# Varying an antibody Fv against a molybdopterin synthase subunit

The target is the molybdopterin synthase sulfur carrier subunit from Pseudomonadota.

Target sequence: MNITVRYFASIREAMGTSSESLTTMATTVGALREELMARSEAAANALAHGKAVRMALNQEMCQGDAALKAGDEVAFFPPVTGG

Starting Fv, with VH and VL each numbered sequentially: VH: EVQLVESGGGLVQPGGSLRLSCAASGFTFKYRTMNWVRQAPGKGLEWVGEIKDKQEGYTTHYAESVKGRFTISRDDSKNSLYLQMNSLKTEDTAVYYCARLQPDYSDDGHVSRGLDPWGQGTTVTVSS VL: DIVMTQTPLSLSVTPGQPASISCKSSQSLLDEDGTTHLNWVLQKPGQSPQRLIYEASKRLSGVPDRFSGSGSGTDFTLKISRVEAEDVGVYYCMQTRHLITFGQGTKLEIK

The two are predicted to dock like this:
């Protein structure tokens, strides 16, 4: 399926782009995260499960079990700090 | 529609206690950091504190003016936010708002944050 | 805590005229990712606060383009190019880089 992925803040810096279109066999946001981590050491470090990475699907906050469909937009960003 | 509705305000004597509630609807409450903000009569806005989501361990932070007297809690199964206020002082007299922390995603890849939406507020009066 | 200082604290403006509100922070609101954590909030009479501007200069959906924000680091400005009667209320700057703090508010009135 074809999806759009957006990267924010330090994750954008690590991935080297703010967005990309890609074809994936992933059916959930969590599976997509694993696929992206496998592309490079920078991506693995930025998206690592030990990191407090936040996810959104079509601009709605979600967890890794959120289901994907064609045309979806997934965002990865660090936690919103405020204290 | 996203809504926040505060309740539990009232008249209380100095040294007393009061518990405020905030009912949330129209969004996935359990994923969101929630805040309390107050406004004394004729005065500006003052942040009271926050409670993070479960993923961040429900960690709380408080303004120095209320630390040790106020406790923020939440019940994700009821989509509810709470403010327990103890050892109340006359300077705690205010309208109390609950507000959701909203991340803003800009096209240039920045993420910032604000408070959106705000509830209608509930009035607390601390007077002898 | 980051102290937010607004000037002026009160404005009285003839309809159709511009208005300008200054906000100064005691620390930079620019983070290491290049994001400026400055918001502008309006509280209309008898209403709850509502956000107008995020990231110093970006309008939320539905906010008229007569509202513009600018500034960086520690010095910020909100401008209203032509004040209308519906713009009355109290304007607050709000920082979210650290524990949230507000300016004192600027009351805008129509004369």
């Amino acid at each position: 399926m074809n999806i759009t992925v957006r990267y924010f803040a330090s994750i954008r810096e690590a991935m080297g782009t703010s967005s990309e279109s890609l074809t994936t066999m992933a059916t959930t946001v969590g599976a997509l995260r694993e696929e992206l981590m496998a592309r490079s050491e920078a991506a693995a470090n930025a998206l690592a499960h030990g990191k407090a990475v936040r996810m959104a699907l079509n601009q709605e906050m979600c967890q890794g079990d959120a289901a994907l469909k064609a045309g979806d937009e997934v965002a990865f960003f660090p936690p919103v700090t405020g204290g | 529609e996203v809504q926040l509705v505060e309740s539990g305000g009232g008249l209380v004597q100095p040294g007393g206690s009061l518990r405020l509630s905030c009912a949330a609807s129209g969004f996935t409450f359990k994923y969101r950091t929630m805040n309390w903000v107050r406004q004394a009569p004729g005065k500006g806005l003052e942040w009271v504190g926050e409670i993070k989501d479960k993923q961040e361990g429900y960690t709380t932070h408080y303004a120095e003016s209320v630390k040790g007297r106020f406790t923020i809690s939440r019940d994700d199964s009821k989509n509810s936010l709470y403010l327990q206020m103890n050892s109340l002082k006359t300077e705690d007299t205010a309208v109390y708002y609950c507000a959701r922390l909203q991340p803003d995603y800009s096209d240039d890849g920045h993420v910032s944050r604000g408070l959106d939406p705000w509830g209608q507020g509930t009035t607390v009066t601390v007077s002898s | 805590d980051i102290v937010m200082t607004q000037t002026p604290l009160s404005l009285s403006v003839t309809p159709g005229q511009p208005a300008s509100i200054s906000c100064k922070s005691s620390q930079s609101l620019l983070d290491e990712d290049g994001t400026t954590h400055l918001n502008w909030v309006l509280q209309k009479p008898g209403q709850s606060p509502q956000r107008l501007i995020y990231e110093a200069s970006k309008r939320l959906s539905g906010v008229p383009d007569r509202f513009s924000g600018s500034g960086s680091g520690t010095d910020f400005t909100l401008k209203i190019s032509r004040v209308e009667a519906e713009d009355v209320g109290v304007y607050y700057c709000m920082q979210t880089r650290h524990l949230i703090t507000f300016g004192q508010g600027t009351k805008l009135e129509i004369k």

All structures and binding effects here are model predictions, so experiments might show something different.

## 1. What does VH G109L do in CDR-H3?

The variant is predicted to bind more weakly, so the starting design remains the parent. VH Gly109 hydrogen-bonds through its backbone to target Ala9 and Arg12. With leucine, the model cannot place the complex reliably, though such a close backbone approach may leave little room for a side chain.

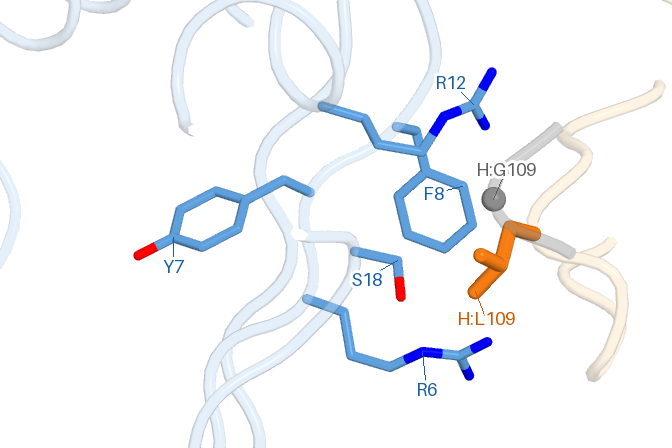
VH G109L, with the old residue gray, the new one orange and target residues, including Phe8 and Arg12, blue. In every panel, a dashed line is a polar contact in that particular model; the text follows the consensus of the predictions, so the two can differ.

## 2. What if VH Y105F removes a hydroxyl from CDR-H3?

The predicted effect is positive, and this variant becomes the parent. VH Tyr105 rests against target Phe8 and Phe77; phenylalanine keeps both and also reaches Ala56 and Gln59. This largely nonpolar patch seems to prefer a plain ring. Nearby, VH Val111 gains contact with target Phe77, while VH Leu101 and Pro103 let go of target Val80.

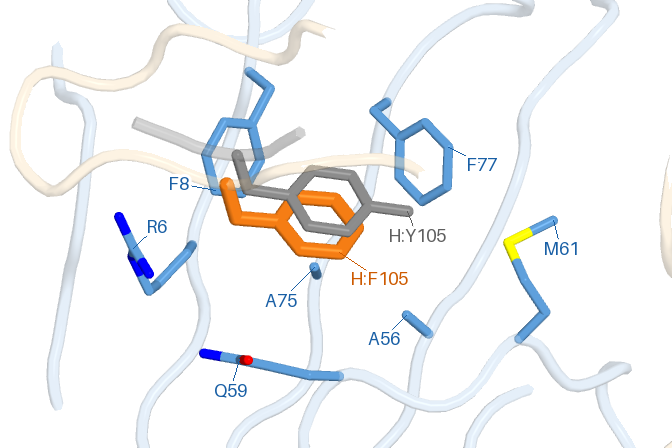
VH Y105F among target Phe8, Ala56, Gln59 and Phe77.

## 3. How does VH Y31N fare in CDR-H1?

The modelled interaction gets much stronger, and the change is kept. VH Tyr31 lies against target Met61, Cys62 and Gln63, whereas asparagine hydrogen-bonds to Gln63 and the Met61 backbone. A compact amide probably matches these polar groups better than a bulky ring does.

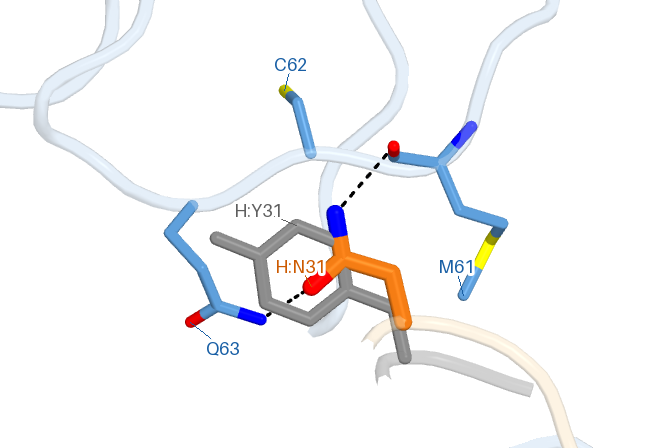
VH Y31N beside target Met61, Cys62 and Gln63.

## 4. What about an amide in CDR-H3, with VH F105N?

This is predicted to impair binding severely, and the parent stays. VH Phe105 nestles among target Phe8, Ala56, Gln59 and Phe77. The asparagine variant yields no trustworthy structure, but a small polar group would presumably cover that greasy surface poorly.

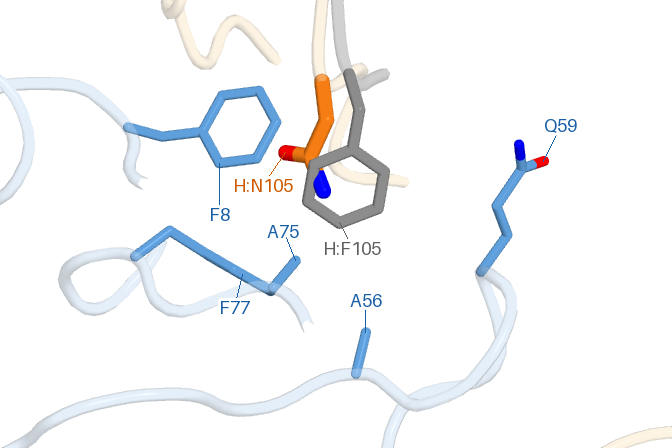
VH F105N with target Phe8, Ala56, Gln59 and Phe77.

## 5. What comes of VH Q55L + VL D33Y + VL H98S?

The predicted effect is negative, so none is kept. In CDR-H2, VH Leu55 still touches target Arg54 but lacks glutamine's hydrogen bonds to it and to the Val53 backbone. In CDR-L1, VL Tyr33 trades aspartate's bond to the target Ser10 backbone for packing against Ser10 and Glu13, and removes a like charge near Glu13. VL position 98 only grazes the target either way. Lost hydrogen bonds may be the cost, but no single change can be blamed.

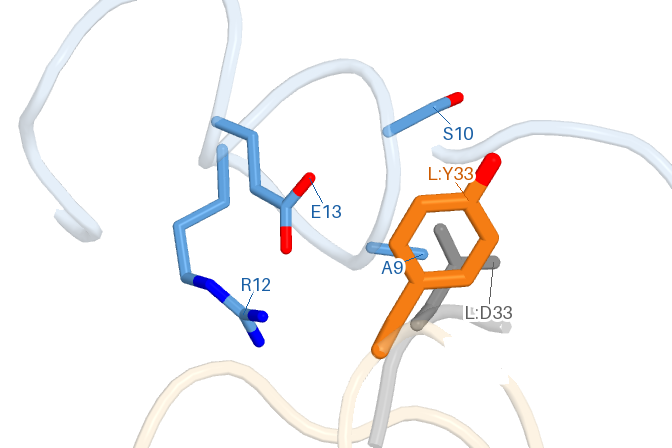
VL D33Y beside target Ala9, Ser10, Arg12 and Glu13.

## 6. How does CDR-H3 respond to VH R113P?

The variant is predicted to bind more tightly and takes over as parent. Proline keeps arginine's contact with target Val80 but gives up the packing and hydrogen bond at Thr81. Meanwhile VH Pro103 reaches target Phe77, and VH Glu56 reaches target Pro79. A compact residue may let the loops settle more closely.

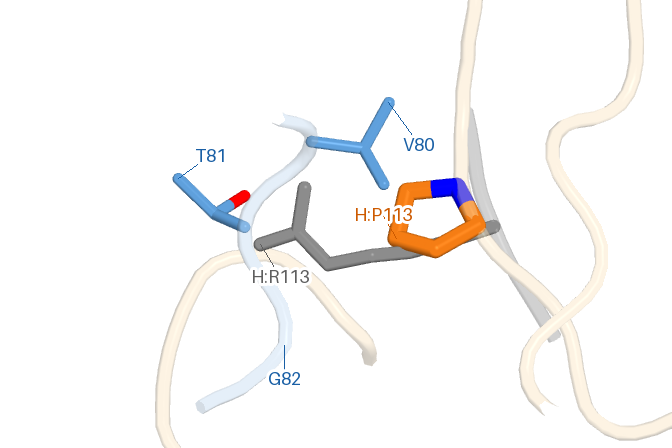
VH R113P near target Val80, Thr81 and Gly82.

## 7. Does VL L99I make a difference in CDR-L3?

Predicted binding is about the same, so leucine stays. Both isomers lean on Gly83, the target's last residue, which seems indifferent to where the side chain branches.

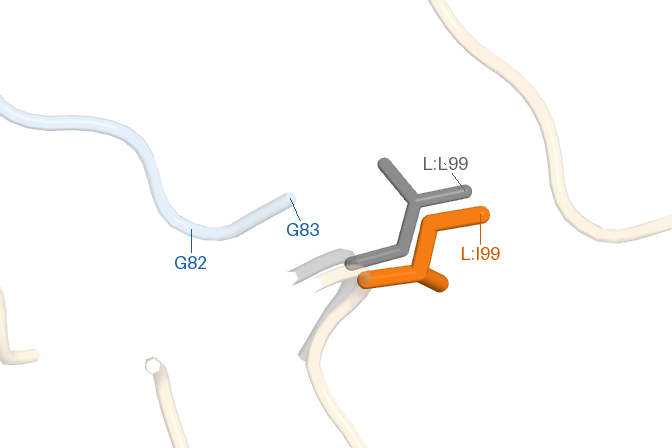
VL L99I next to target Gly82 and Gly83.

## 8. What happens next door with VL H98R?

The predicted effect is neutral, and the parent stands. VL His98 only brushes target Gly82 and Gly83, and arginine finds no lasting partner, so there appears to be little at stake.

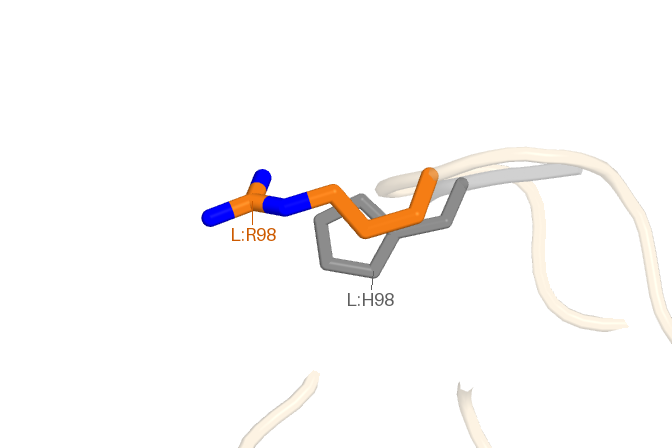
VL H98R, with no target residue near enough to draw.

## 9. And if VL T96A trims the same loop?

The modelled interaction hardly shifts, and threonine is retained. VL Thr96 skims target Thr81 and Gly82, while alanine skims only Gly82. The hydroxyl apparently contributes little.

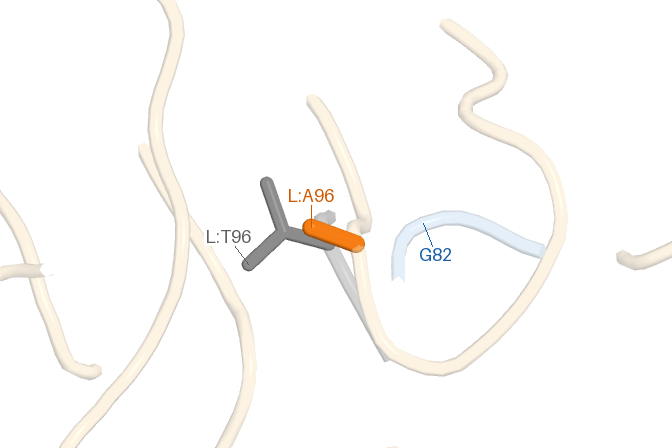
VL T96A near target Gly82.

## 10. What does the extra methylene of VH D53E do?

It is predicted to impair binding and is dropped. In CDR-H2, VH Asp53 forms a salt bridge with target Arg54. Glutamate has the same charge but holds no stable contact, and VH Gln55 also loses its hydrogen bonds to target Val53 and Arg54. Side-chain length seems to matter to this network.

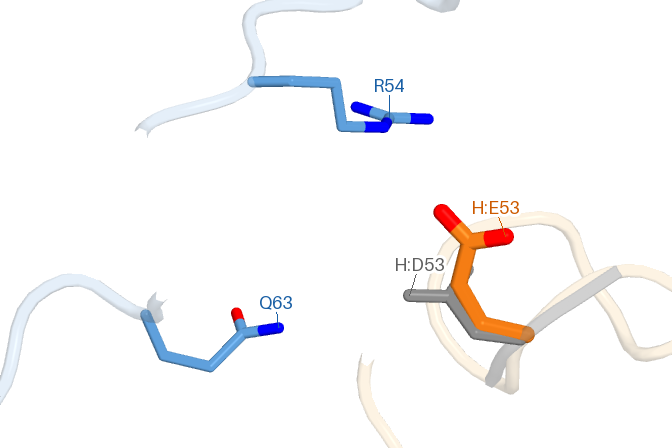
VH D53E with target Arg54 and Gln63.

## 11. How does VH G109R + VL H37Y + VL L99D turn out?

The modelled interaction gets much weaker, and the set is discarded. VH Arg109 keeps glycine's backbone bond to target Ala9 but loses the one to Arg12, placing a positive charge against that residue instead. VL Asp99 gives up most of leucine's contact with target Gly83. VL Tyr37 just reaches target Thr81, where histidine had no regular contact. Charge repulsion is a plausible cause, though it is not tested alone.

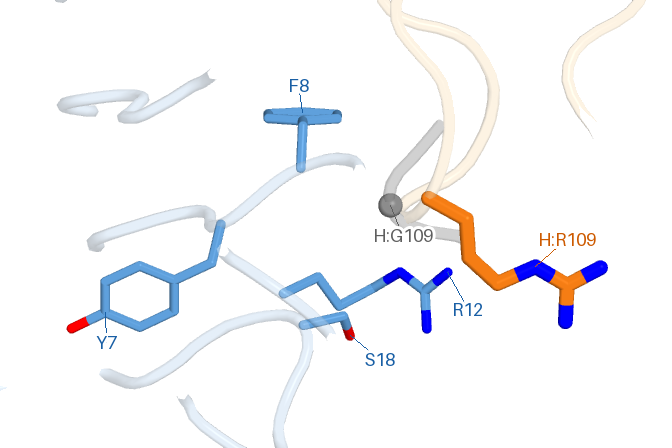
VH G109R with target Tyr7, Phe8, Arg12 and Ser18.

## 12. What does VH N31Y do in the current parent?

This variant is predicted to bind more weakly, so asparagine stays. Tyrosine spreads over target Met61, Cys62 and Gln63 and adds a backbone hydrogen bond to Arg54. That apparently cannot replace the amide's bonds to Met61 and Gln63.

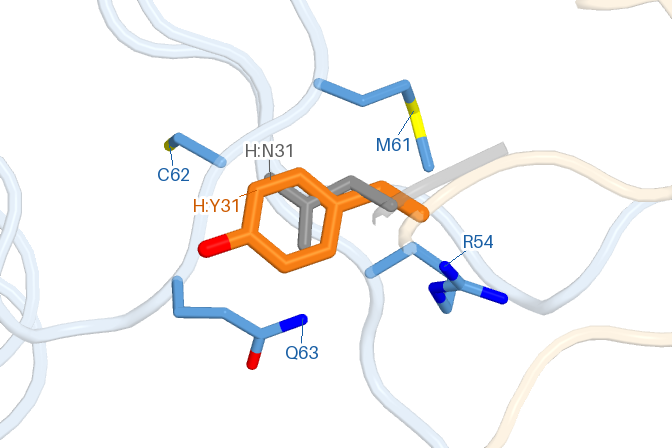
VH N31Y beside target Arg54, Met61, Cys62 and Gln63.

## 13. Where does VH E50Q + VH E56I + VL R97Y lead?

The predicted effect is strongly negative, and the parent is unchanged. VH Ile56 touches target Arg54 and Pro79 but cannot form glutamate's salt bridge to Arg54. VH Gln50 turns a faint contact into a hydrogen bond with the target Gly82 backbone, and VL Tyr97 preserves arginine's backbone bond to target Thr81. The missing salt bridge is the likeliest explanation, although the changes cannot be separated.

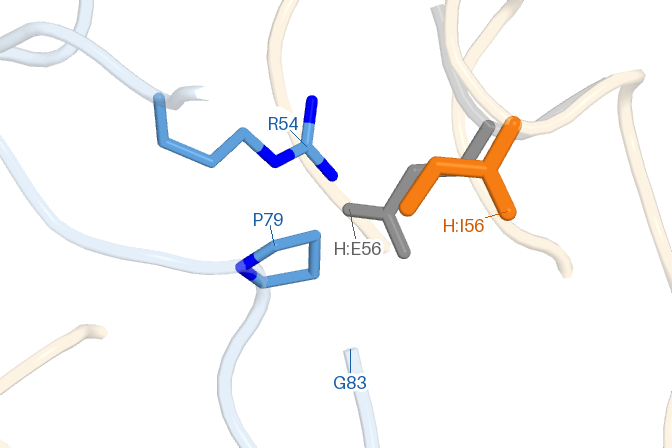
VH E56I with target Arg54, Pro79 and Gly83.

## 14. How does an indole fare, with VH N31W?

The modelled interaction gets weaker, and the change is set aside. Tryptophan lies against target Gln63 and makes a backbone bond to Arg54, but forfeits asparagine's hydrogen bonds to Met61 and Gln63. A new bond from VH Gln55 to target Gln63 does not seem to compensate.

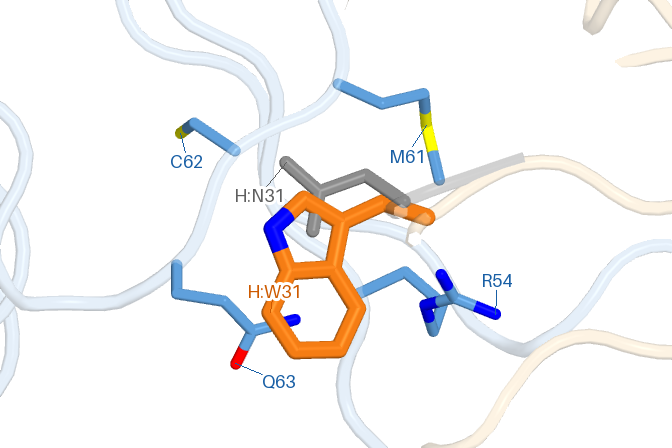
VH N31W beside target Arg54, Met61, Cys62 and Gln63.

## 15. What is the effect of VH R32G + VH D107S + VH D108Y?

Predicted binding stays roughly level, so none is adopted. VH Gly32 loses arginine's packing against target Met61, and VH Ser107 loses aspartate's salt bridge to target Arg6. VH Tyr108 makes a backbone bond to target Arg12, which aspartate only grazed. Elsewhere, VH Arg100 pairs with target Glu60, and VH Gln102 bonds to the target Gln59 backbone. Gains and losses may cancel.

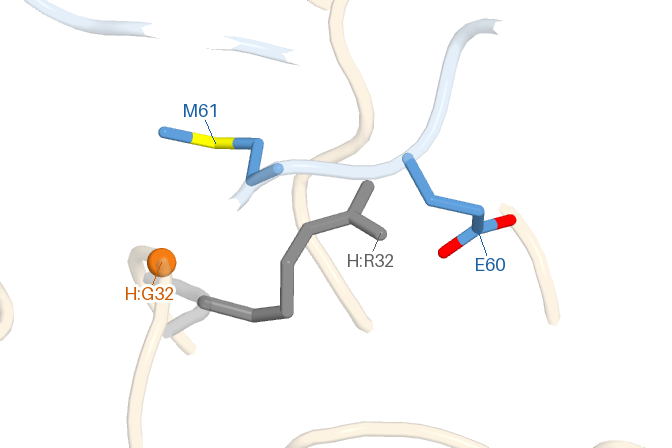
VH R32G near target Glu60 and Met61.

## 16. What if VL H98G removes a side chain entirely?

The predicted effect is negligible, and histidine remains. Its faint contacts with target Gly82 and Gly83 vanish, as does the salt bridge from VH Asp107 to target Arg6, which suggests that neither is essential.

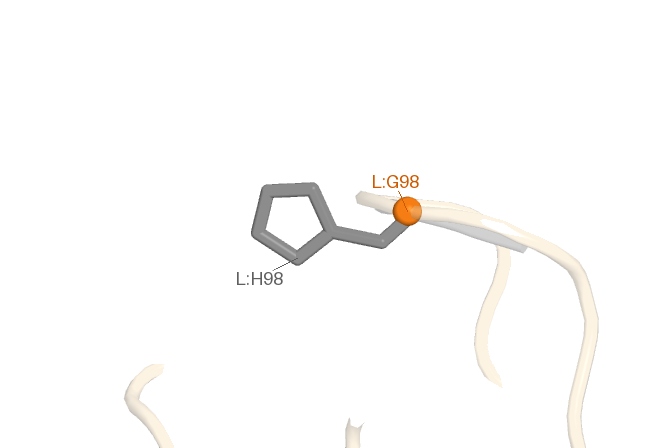
VL H98G, with no target residue close enough to show.

## 17. How does VH R32Y + VH P113A + VL D33Y compare?

The combination is predicted to improve binding and becomes the parent. VH Tyr32 keeps arginine's packing against target Met61 and adds a hydrogen bond to its backbone. VH Ala113 touches target Val80, as proline does. VL Tyr33 exchanges the bond to target Ser10 for broader packing across Ala9, Ser10 and Glu13. The tyrosines may help, but credit belongs to the set, especially since VL D33Y also appears in variant 5.

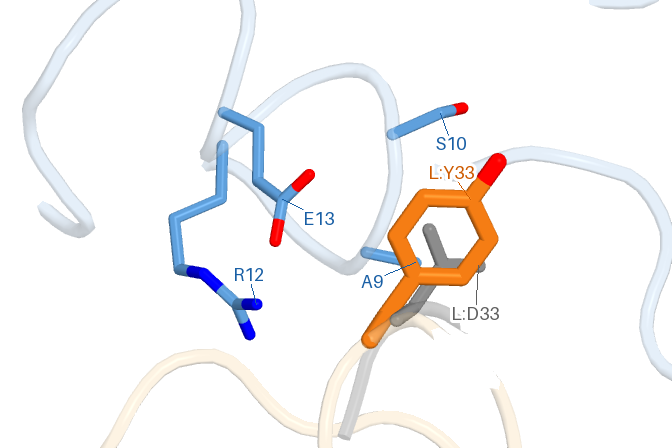
VL D33Y against target Ala9, Ser10, Arg12 and Glu13.

## 18. What does adding a charge with VL L99R do?

The modelled interaction is essentially unchanged, so the parent stands. VL Leu99 has a backbone bond to target Gly82 and rests against Gly83, while arginine merely brushes Gly83. The contacts do not explain why this loss costs so little.

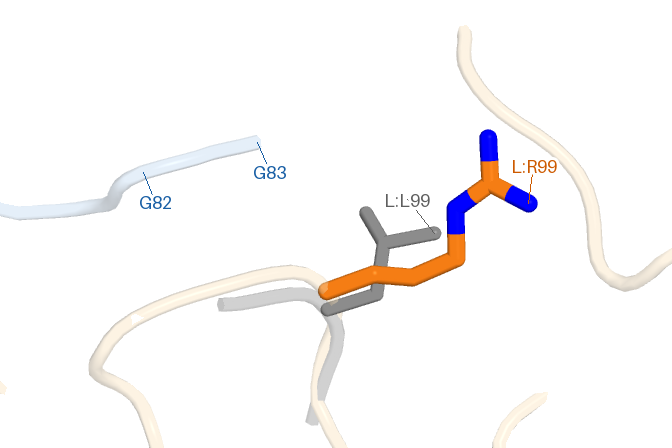
VL L99R next to target Gly82 and Gly83.

## What does this target want from a binder?

The best design is variant 17, predicted to bind much more tightly than the start. It carries VH Y31N + VH R32Y + VH Y105F + VH R113A + VL D33Y.

Final sequence: VH: EVQLVESGGGLVQPGGSLRLSCAASGFTFKNYTMNWVRQAPGKGLEWVGEIKDKQEGYTTHYAESVKGRFTISRDDSKNSLYLQMNSLKTEDTAVYYCARLQPDFSDDGHVSAGLDPWGQGTTVTVSS VL: DIVMTQTPLSLSVTPGQPASISCKSSQSLLDEYGTTHLNWVLQKPGQSPQRLIYEASKRLSGVPDRFSGSGSGTDFTLKISRVEAEDVGVYYCMQTRHLITFGQGTKLEIK

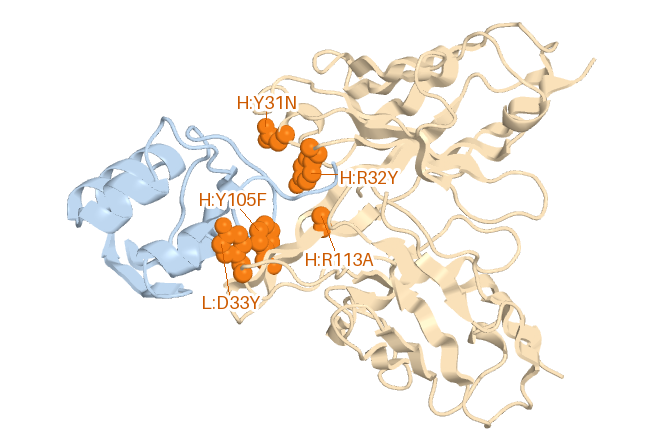
The final complex, with the target pale blue, the binder pale orange and side chains that differ from the start as orange spheres.

The predictions favor a nonpolar ring at VH 105, against target Phe8 and Phe77, and a small amide at VH 31, bonding to target Met61 and Gln63. Around target Arg54, they favor keeping the salt bridges of VH Asp53 and Glu56 and the hydrogen bonds of VH Gln55. They also prefer glycine at VH 109, near target Ala9 and Arg12, and a compact residue at VH 113, against target Val80. Tyrosines at VH 32 and VL 33 fit the best design, though the evidence for them, as for VH 55 and 56, comes only from combined changes.

Single changes at VL 96, 98 and 99 matter little. The predictions argue against large aromatics at VH 31, polar groups at VH 105, a longer acid at VH 53, bulk at VH 109, and nonpolar replacements for the partners of target Arg54.